Student: The target is a glutaredoxin-like protein, or possibly one domain of it: MRQPNVTVYGSAACPDTQRARDFLDAQSVAYEYKDVDESPELNPYLADLNHGTRVIPTIRLNNMILINPSEQELSRELKSVTSLIDNQGGS

The starting binder is an antibody Fv: VH: QVQLLESGAVLARPGTSVKISCKASGFSITDYYMHWVKQRPGQGLEWIGGNYPGNGKKMYDPKFQGRVTITADTSTSTVFMELSSLRSEDTAVYYCARFSQLEPEYWGQGTLVTVSS VL: DIQMTQSPSSLSASVGDRVTITCKASQDIYIFVSWYQQKPEKAPKSLIYYEDILEDGVPSRFSGSGSGTDYTLTISSLQPEDFATYYCLQRYSIPSTFGGGTKVEIK

Computed backbone of the complex, before any changes:
Amino acid sequence: MRQPNVTVYGSAACPDTQRARDFLDAQSVAYEYKDVDESPELNPYLADLNHGTRVIPTIRLNNMILINPSEQELSRELKSVTSLIDNQGGS
Amino acid sequence: QVQLLESGAVLARPGTSVKISCKASGFSITDYYMHWVKQRPGQGLEWIGGNYPGNGKKMYDPKFQGRVTITADTSTSTVFMELSSLRSEDTAVYYCARFSQLEPEYWGQGTLVTVSS
Amino acid sequence: DIQMTQSPSSLSASVGDRVTITCKASQDIYIFVSWYQQKPEKAPKSLIYYEDILEDGVPSRFSGSGSGTDYTLTISSLQPEDFATYYCLQRYSIPSTFGGGTKVEIK
Repeated sequence: MRQPNVTVYGSAACPDTQRARDFLDAQSVAYEYKDVDESPELNPYLADLNHGTRVIPTIRLNNMILINPSEQELSRELKSVTSLIDNQGGS
Repeated sequence: QVQLLESGAVLARPGTSVKISCKASGFSITDYYMHWVKQRPGQGLEWIGGNYPGNGKKMYDPKFQGRVTITADTSTSTVFMELSSLRSEDTAVYYCARFSQLEPEYWGQGTLVTVSS
Repeated sequence: DIQMTQSPSSLSASVGDRVTITCKASQDIYIFVSWYQQKPEKAPKSLIYYEDILEDGVPSRFSGSGSGTDYTLTISSLQPEDFATYYCLQRYSIPSTFGGGTKVEIK
């Protein structure tokens, strides 16, 4: 994979969602954004990912689910994904 | 082969506008963040802003927010930076660049803009 | 805005020398630092990103290290083609900001 497969689940009204999106944009990390206000059926799915409690933002990074991650957590996981792809010799 | 080719040097008067193009080949600009960097003669590098043409998102340094417009034309694979209300301190080389966390960065050759009265 | 304080502003070195360039960020940037080489009248060339990952084709004599606010570019054995100006860039927060540059000159 040339880029990590990133999905941000959140809401335009959620400041934590906006901070996460701004952070990914600053890193030049492409992501798909899914808004729970536009697609309320996402809320049960997100709750299931976090032991019955819906949390936003929730970020999927390839196969990993990050529940309202800190910038430190996101940084660590992004570098990890990048290092694995580099070692696979993509070019 | 990835290449970014910028438009030619510009001689402009204060108070006018300039629009610089950055034509991409070897990749789809809808898949990458594209950035612009300023360098005044004999000085260091300064980030201006960028965009993600795939969804139209734009980012600007607040110092340039009111005077810079970054756009893209995906049908011609070209990104543009327009700088308005030109001043003498806008005399600089302007680079476009492609950023990716997973692939090499590429830079245009730079466009010299000279603002003189 | 995050300030990147790069030092030294210039240095003189001989072929074969070990060269160390540092950048200090005004706040934690969580390894989101890149390093660039620029020769006169040329566009910058990316060397390192994510603190210590070399771009494809960059010689192994270049290395990066650091954490928190303090980051370092090292050239283990300087070669004639390495005389250039080097910049760090933080990509943690908008606006992205460059260090002031380090000119590496022939002694």

Which site are we looking at?

Tutor: Mainly two helical stretches of the target, Phe23 to Gln27 and Glu71 to Asp86, along with loop residues Met1 to Pro4 and Ser28 to Tyr31. H: and L: mark the antibody's heavy and light chains, each numbered sequentially; residues without a prefix belong to the target. Every structure and binding outcome here is computed rather than measured.

Student: The starting design has no reliable pose, so I can't assign contacts to H:Tyr33 in CDR-H1. Is binding impaired by H:Y33N?

Tutor: Yes, it's predicted to be impaired, so the start remains the best design so far. The variant isn't placed reliably either, which leaves the reason open.

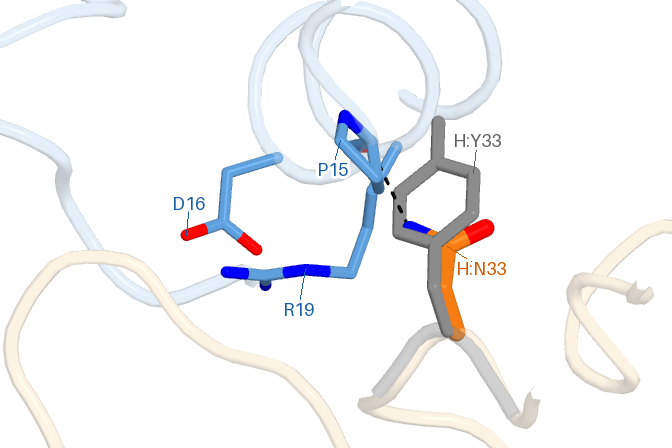
H:Y33N near target Pro15, Asp16 and Arg19, with the old binder laid onto the new pose, the old side chain gray, the new one orange and target residues blue. Throughout, dashed lines are the polar contacts of just the one model drawn; the text counts only contacts that most of the models share.

Student: H:Asp31, in the same loop, also has no known partners. Does H:D31E make this a weaker binder?

Tutor: No, predicted binding is about the same. The longer side chain keeps the charge, and the pose stays uncertain. We keep H:Asp31.

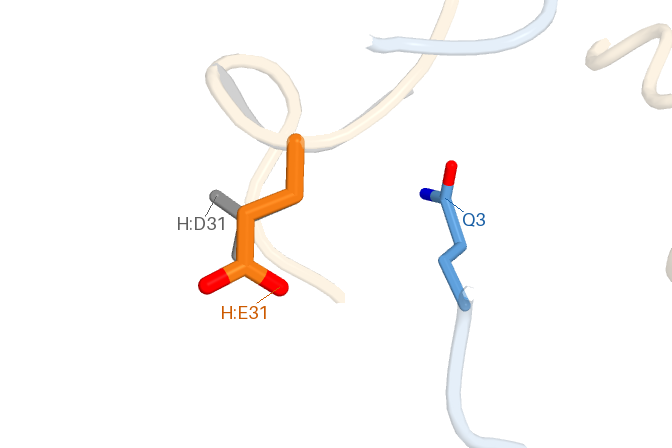
H:D31E with target Gln3.

Student: L:Asp52 in CDR-L2 is likewise unplaced. True or false: L:D52I would outperform the best design so far.

Tutor: False, it's expected to underperform, and we drop it. A charged side chain becomes hydrophobic, but without a dependable pose I can't tie the loss to a contact.

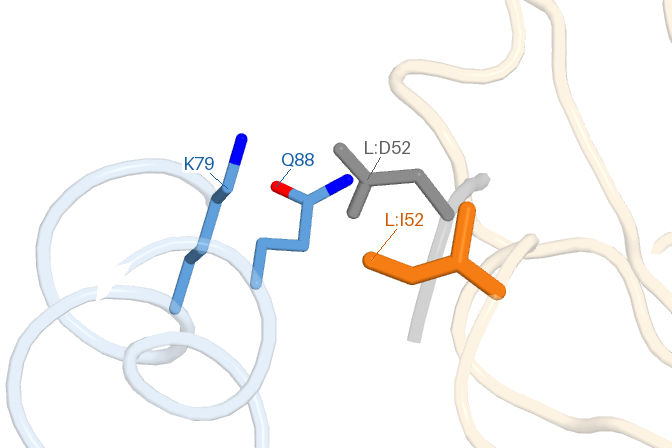
L:D52I with target Lys79 and Gln88.

Student: Tighter or looser binding after H:Y33W+L:Y50V+L:D52S? None of the old residues has established contacts.

Tutor: Neither, really, in the prediction. This variant does have a pose: H:Trp33 lies against Asp25 and Ser28, while L:Val50 touches Lys79 and L:Ser52 hydrogen-bonds to it. Those contacts bring no clear advantage, so the start stays.

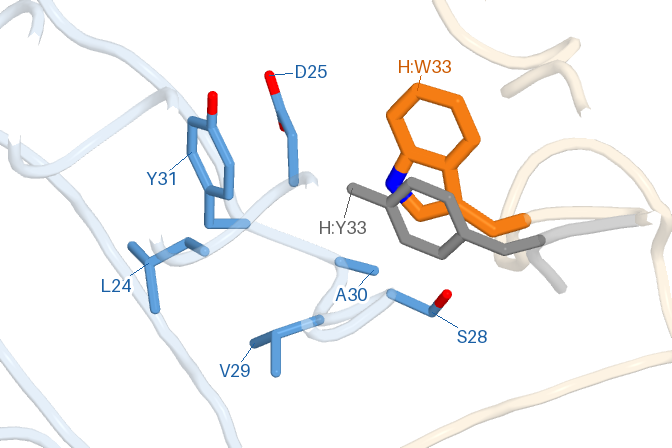
H:Y33W with target Leu24, Asp25 and Ser28 to Tyr31.

Student: Quick sanity check on L:I31F, at a CDR-L1 position with no assigned partners: gain, loss, or wash?

Tutor: A predicted wash. The larger ring leaves the docking unresolved, and we don't keep it.

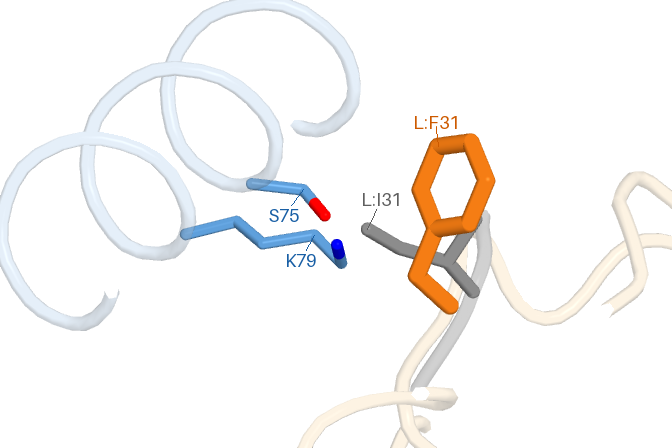
L:I31F with target Ser75 and Lys79.

Student: Is binding impaired by L:I31F+L:Y92H? The added position is in CDR-L3, and both old residues are unplaced.

Tutor: No, it's predicted to be preserved. L:Phe31 only grazes Ser75 and Lys79. L:His92 rests on Phe23 and hydrogen-bonds to Glu71 and, through its own backbone, to Gln27. Histidine can offer both a ring face and a polar edge, but the pair only ties and isn't adopted.

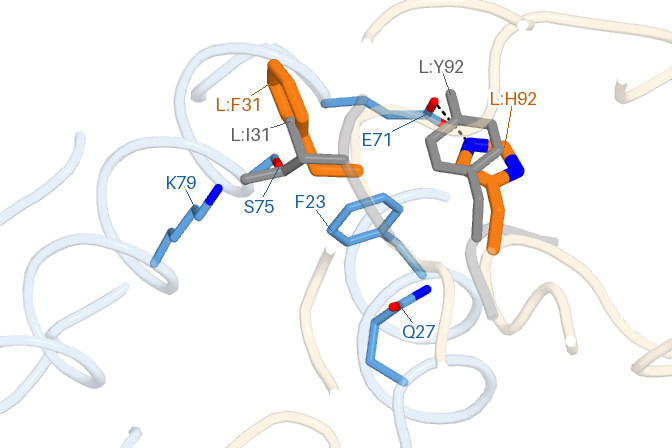
L:Y92H and L:I31F with target Phe23, Gln27, Glu71, Ser75 and Lys79.

Student: Does L:Y49T+L:Y92F+L:S93N make this a weaker binder? That's one framework and two CDR-L3 positions, again without known contacts.

Tutor: No, computed binding is essentially unchanged. There's no trustworthy pose to interpret, and the start remains our reference.

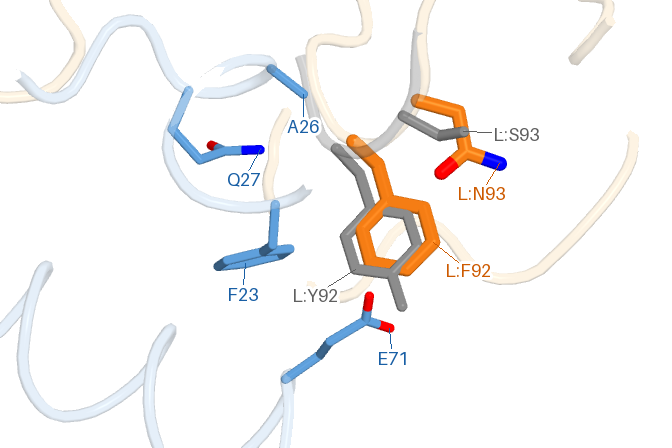
L:Y92F and L:S93N with target Phe23, Ala26, Gln27 and Glu71.

Student: H:Gln101 in CDR-H3 has no defined partners either. True or false: H:Q101L would outperform the best design so far.

Tutor: True, it's predicted to outperform it, and we carry it forward. The complex now has a credible pose, with H:Leu101 against Pro4 and Val29. Both are nonpolar, so a leucine probably suits them better than a polar amide that prefers water or a hydrogen-bond partner.

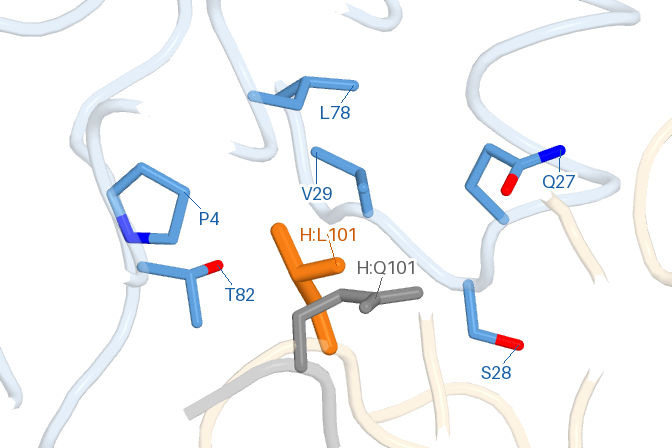
H:Q101L with target Pro4, Gln27, Ser28, Val29, Leu78 and Thr82.

Student: In that design, nearby H:Phe99 just brushes Ser28. Tighter or looser binding after H:F99A?

Tutor: Looser, by prediction, and the pose becomes uncertain again. So light a contact hardly explains that. The ring may instead support CDR-H3 or the pairing of the two chains. H:Phe99 stays.

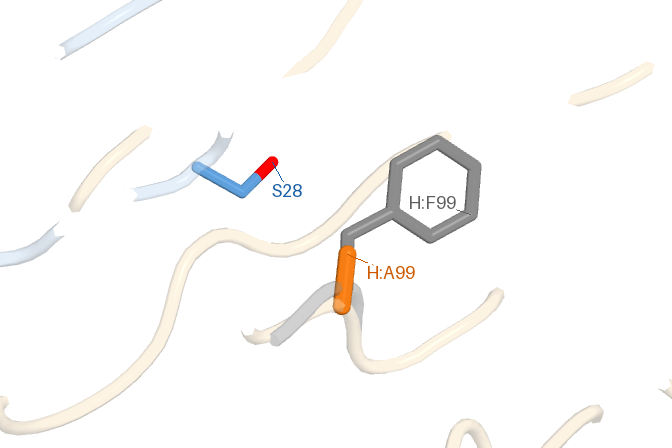
H:F99A with target Ser28.

Student: L:Tyr30 lies against Gln72, its backbone hydrogen-bonded to Ser75. L:Ile53 touches Lys79 and Thr82, and L:Ser96 has no steady partner. Quick sanity check on L:Y30L+L:I53D+L:S96W: gain, loss, or wash?

Tutor: A predicted gain, and all three are kept. L:Leu30 retains the old contacts and adds Glu71. L:Asp53 still touches Thr82 and forms a salt bridge with Lys79, though it sits near the like-charged Asp86. L:Trp96 covers Ala26 and hydrogen-bonds to its backbone. Meanwhile, H:Leu102 loses touch with Ile85. The charge pairing and the tryptophan's longer reach plausibly help, but this trial can't separate them.

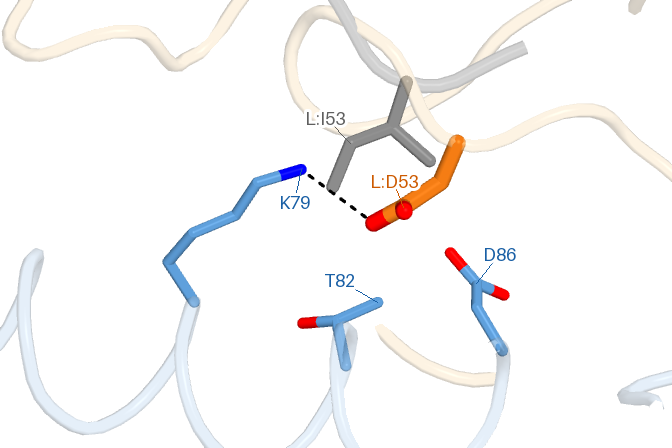
L:I53D with target Lys79, Thr82 and Asp86.

Student: H:Asn55 in CDR-H2 has no lasting contact, while L:Phe32 sits against Phe23, Gln27 and Ser75. Is binding impaired by H:N55Q+L:F32N?

Tutor: Not at all; it's predicted to be enhanced, making this the best design so far. H:Gln55, one carbon longer, hydrogen-bonds to the backbone of Tyr31. L:Asn32 trades ring packing for hydrogen bonds to Gln27 and Ser75.

Elsewhere, H:Leu102 regains Ile85 and L:Tyr50 hydrogen-bonds to Gln27. The design gives up the salt bridge from H:Lys57 to Asp22, the backbone bond from L:Leu30 to Ser75, and the packing of L:Asp53 on Thr82. Better-matched polar groups may outweigh those losses, though the credit belongs to the pair.

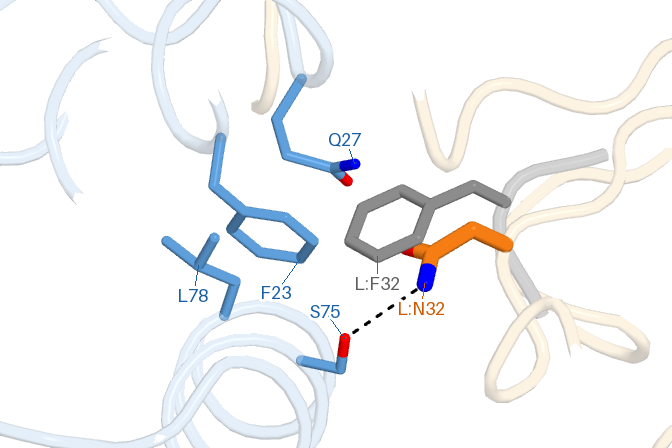
L:F32N with target Phe23, Gln27, Ser75 and Leu78.

Student: H:Glu103 lies along Met1 and Arg2 and hydrogen-bonds to the Arg2 backbone. Does H:E103Y make this a weaker binder?

Tutor: Yes, weaker in the model, so we keep the glutamate. Tyrosine touches both residues but lacks the hydrogen bond, and L:Tyr50 and L:Asp53 lose contacts with Thr82. A carboxylate is a good acceptor for a backbone NH, and likely suits this positively charged end of the target better than a bulky ring.

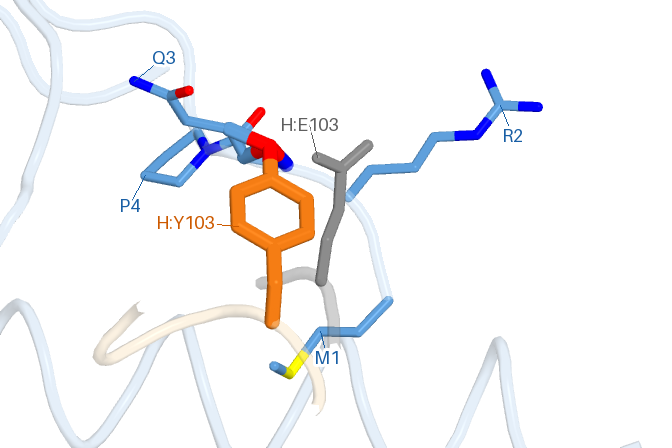
H:E103Y with target Met1, Arg2, Gln3 and Pro4.

Student: L:Ile94 in CDR-L3 rests on Ala26. True or false: L:I94L would outperform the best design so far.

Tutor: True, it's expected to do better, and we adopt it. L:Leu94 reaches Asp25 as well as Ala26, although H:Tyr32 loses contact with Gln3. The two side chains are the same size, so shape is the likely cause: leucine branches farther from the backbone and may fit this helix surface better.

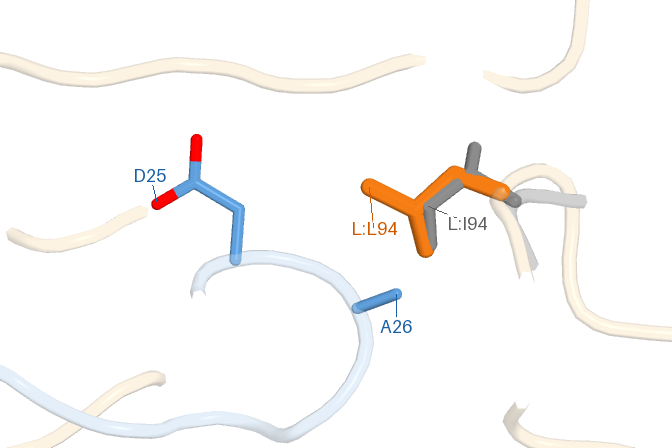
L:I94L with target Asp25 and Ala26.

Student: H:Phe99 still only skims Ser28, and L:Ser93 skims Ala26. Tighter or looser binding after H:F99L+L:S93L?

Tutor: Much looser, according to the prediction, so both are discarded. The leucines make the same faint contacts, but their surroundings shift. H:Leu102 picks up Val29 and Leu78, and H:Glu103 picks up Gln3. H:Asp31 and H:Tyr32 let go of Met1, and H:Tyr33 loses its hydrogen bond to the Val29 backbone. That fits a supporting role for H:Phe99, as the alanine result suggested, but L:S93L could share the blame.

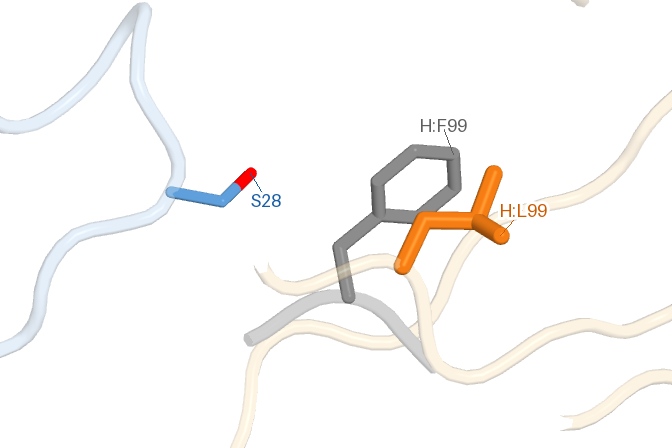
H:F99L with target Ser28.

Student: L:Asn32 hydrogen-bonds to Gln27 and Ser75. Quick sanity check on L:N32D: gain, loss, or wash?

Tutor: A computed loss, so asparagine stays. Aspartate bonds to the same partners, and L:Leu30 even recovers its backbone bond to Ser75, so the contacts don't explain it. Perhaps drawing a charge out of water to meet neutral partners costs more than it returns.

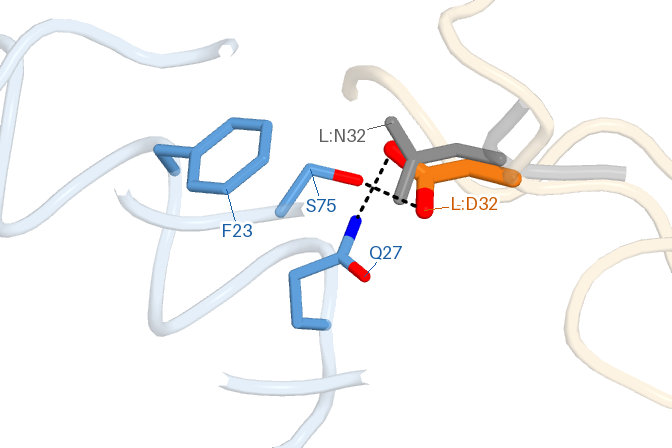
L:N32D with target Phe23, Gln27 and Ser75.

Student: H:Ser100 lightly touches Arg2 and Ser28. H:Leu102 nestles against Arg2, Gln3, Pro4, Val81, Thr82 and Ile85. Is binding impaired by H:S100T+H:L102E?

Tutor: Yes, it's predicted to be impaired, and neither is kept. H:Thr100 grazes Gln3, Gln27 and Ser28, while H:Glu102 retains only Thr82. H:Tyr32 regains Gln3, but both it and H:Asp31 lose Met1. A carboxylate is probably ill suited to the largely nonpolar patch the leucine covered, though the threonine's effect isn't isolated.

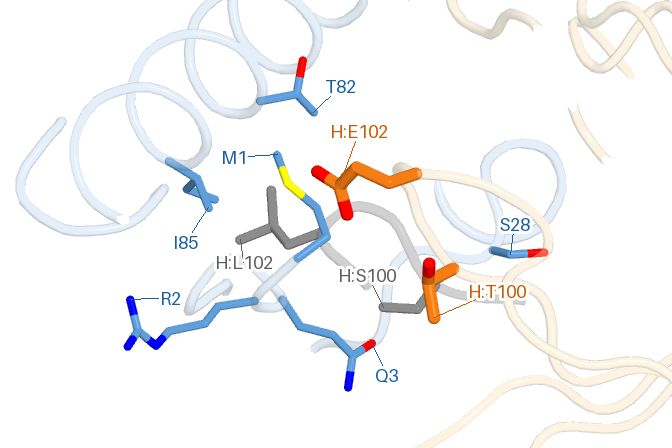
H:L102E and H:S100T with target Met1, Arg2, Gln3, Ser28, Thr82 and Ile85, with the old binder laid onto the new pose.

Student: Which design comes out best overall?

Tutor: The one completed by L:I94L. It carries H:N55Q+H:Q101L+L:Y30L+L:F32N+L:I53D+L:I94L+L:S96W, has a confidently modelled interface and is predicted to bind far better than the start.

Its sequence is: VH: QVQLLESGAVLARPGTSVKISCKASGFSITDYYMHWVKQRPGQGLEWIGGNYPGQGKKMYDPKFQGRVTITADTSTSTVFMELSSLRSEDTAVYYCARFSLLEPEYWGQGTLVTVSS VL: DIQMTQSPSSLSASVGDRVTITCKASQDILINVSWYQQKPEKAPKSLIYYEDDLEDGVPSRFSGSGSGTDYTLTISSLQPEDFATYYCLQRYSLPWTFGGGTKVEIK

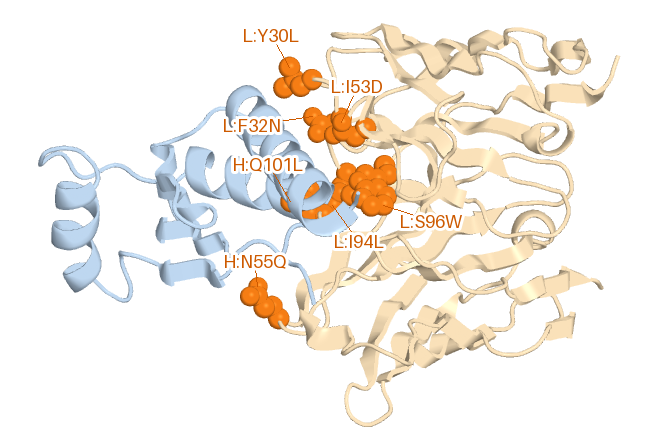
The whole final complex, with the target pale blue, the binder pale orange and the side chains that differ from the start as orange spheres.

Student: So what does this target want from a binder?

Tutor: The predictions favor hydrophobic side chains at H:101 and H:102, covering Pro4, Val29, Leu78, Val81 and Ile85. They also favor leucine at L:94 against Asp25 and Ala26, with L:Trp96 alongside, although that replacement was only tried in combination.

Around this packing, they favor matched polar groups: a neutral amide at L:32 for Gln27 and Ser75, glutamate at H:103 for the Arg2 backbone, and aspartates at L:52 and L:53 for Lys79. H:Tyr33 both packs and hydrogen-bonds between Asp25 and Ala30, while H:Gln55 reaches the Tyr31 backbone.

They argue against shrinking H:Phe99, however little of the target it touches, and against asparagine at H:33, isoleucine at L:52 and tyrosine at H:103. Negative charge looks useful beside Lys79, but is best avoided at L:32 and probably at H:102, in the hydrophobic patch.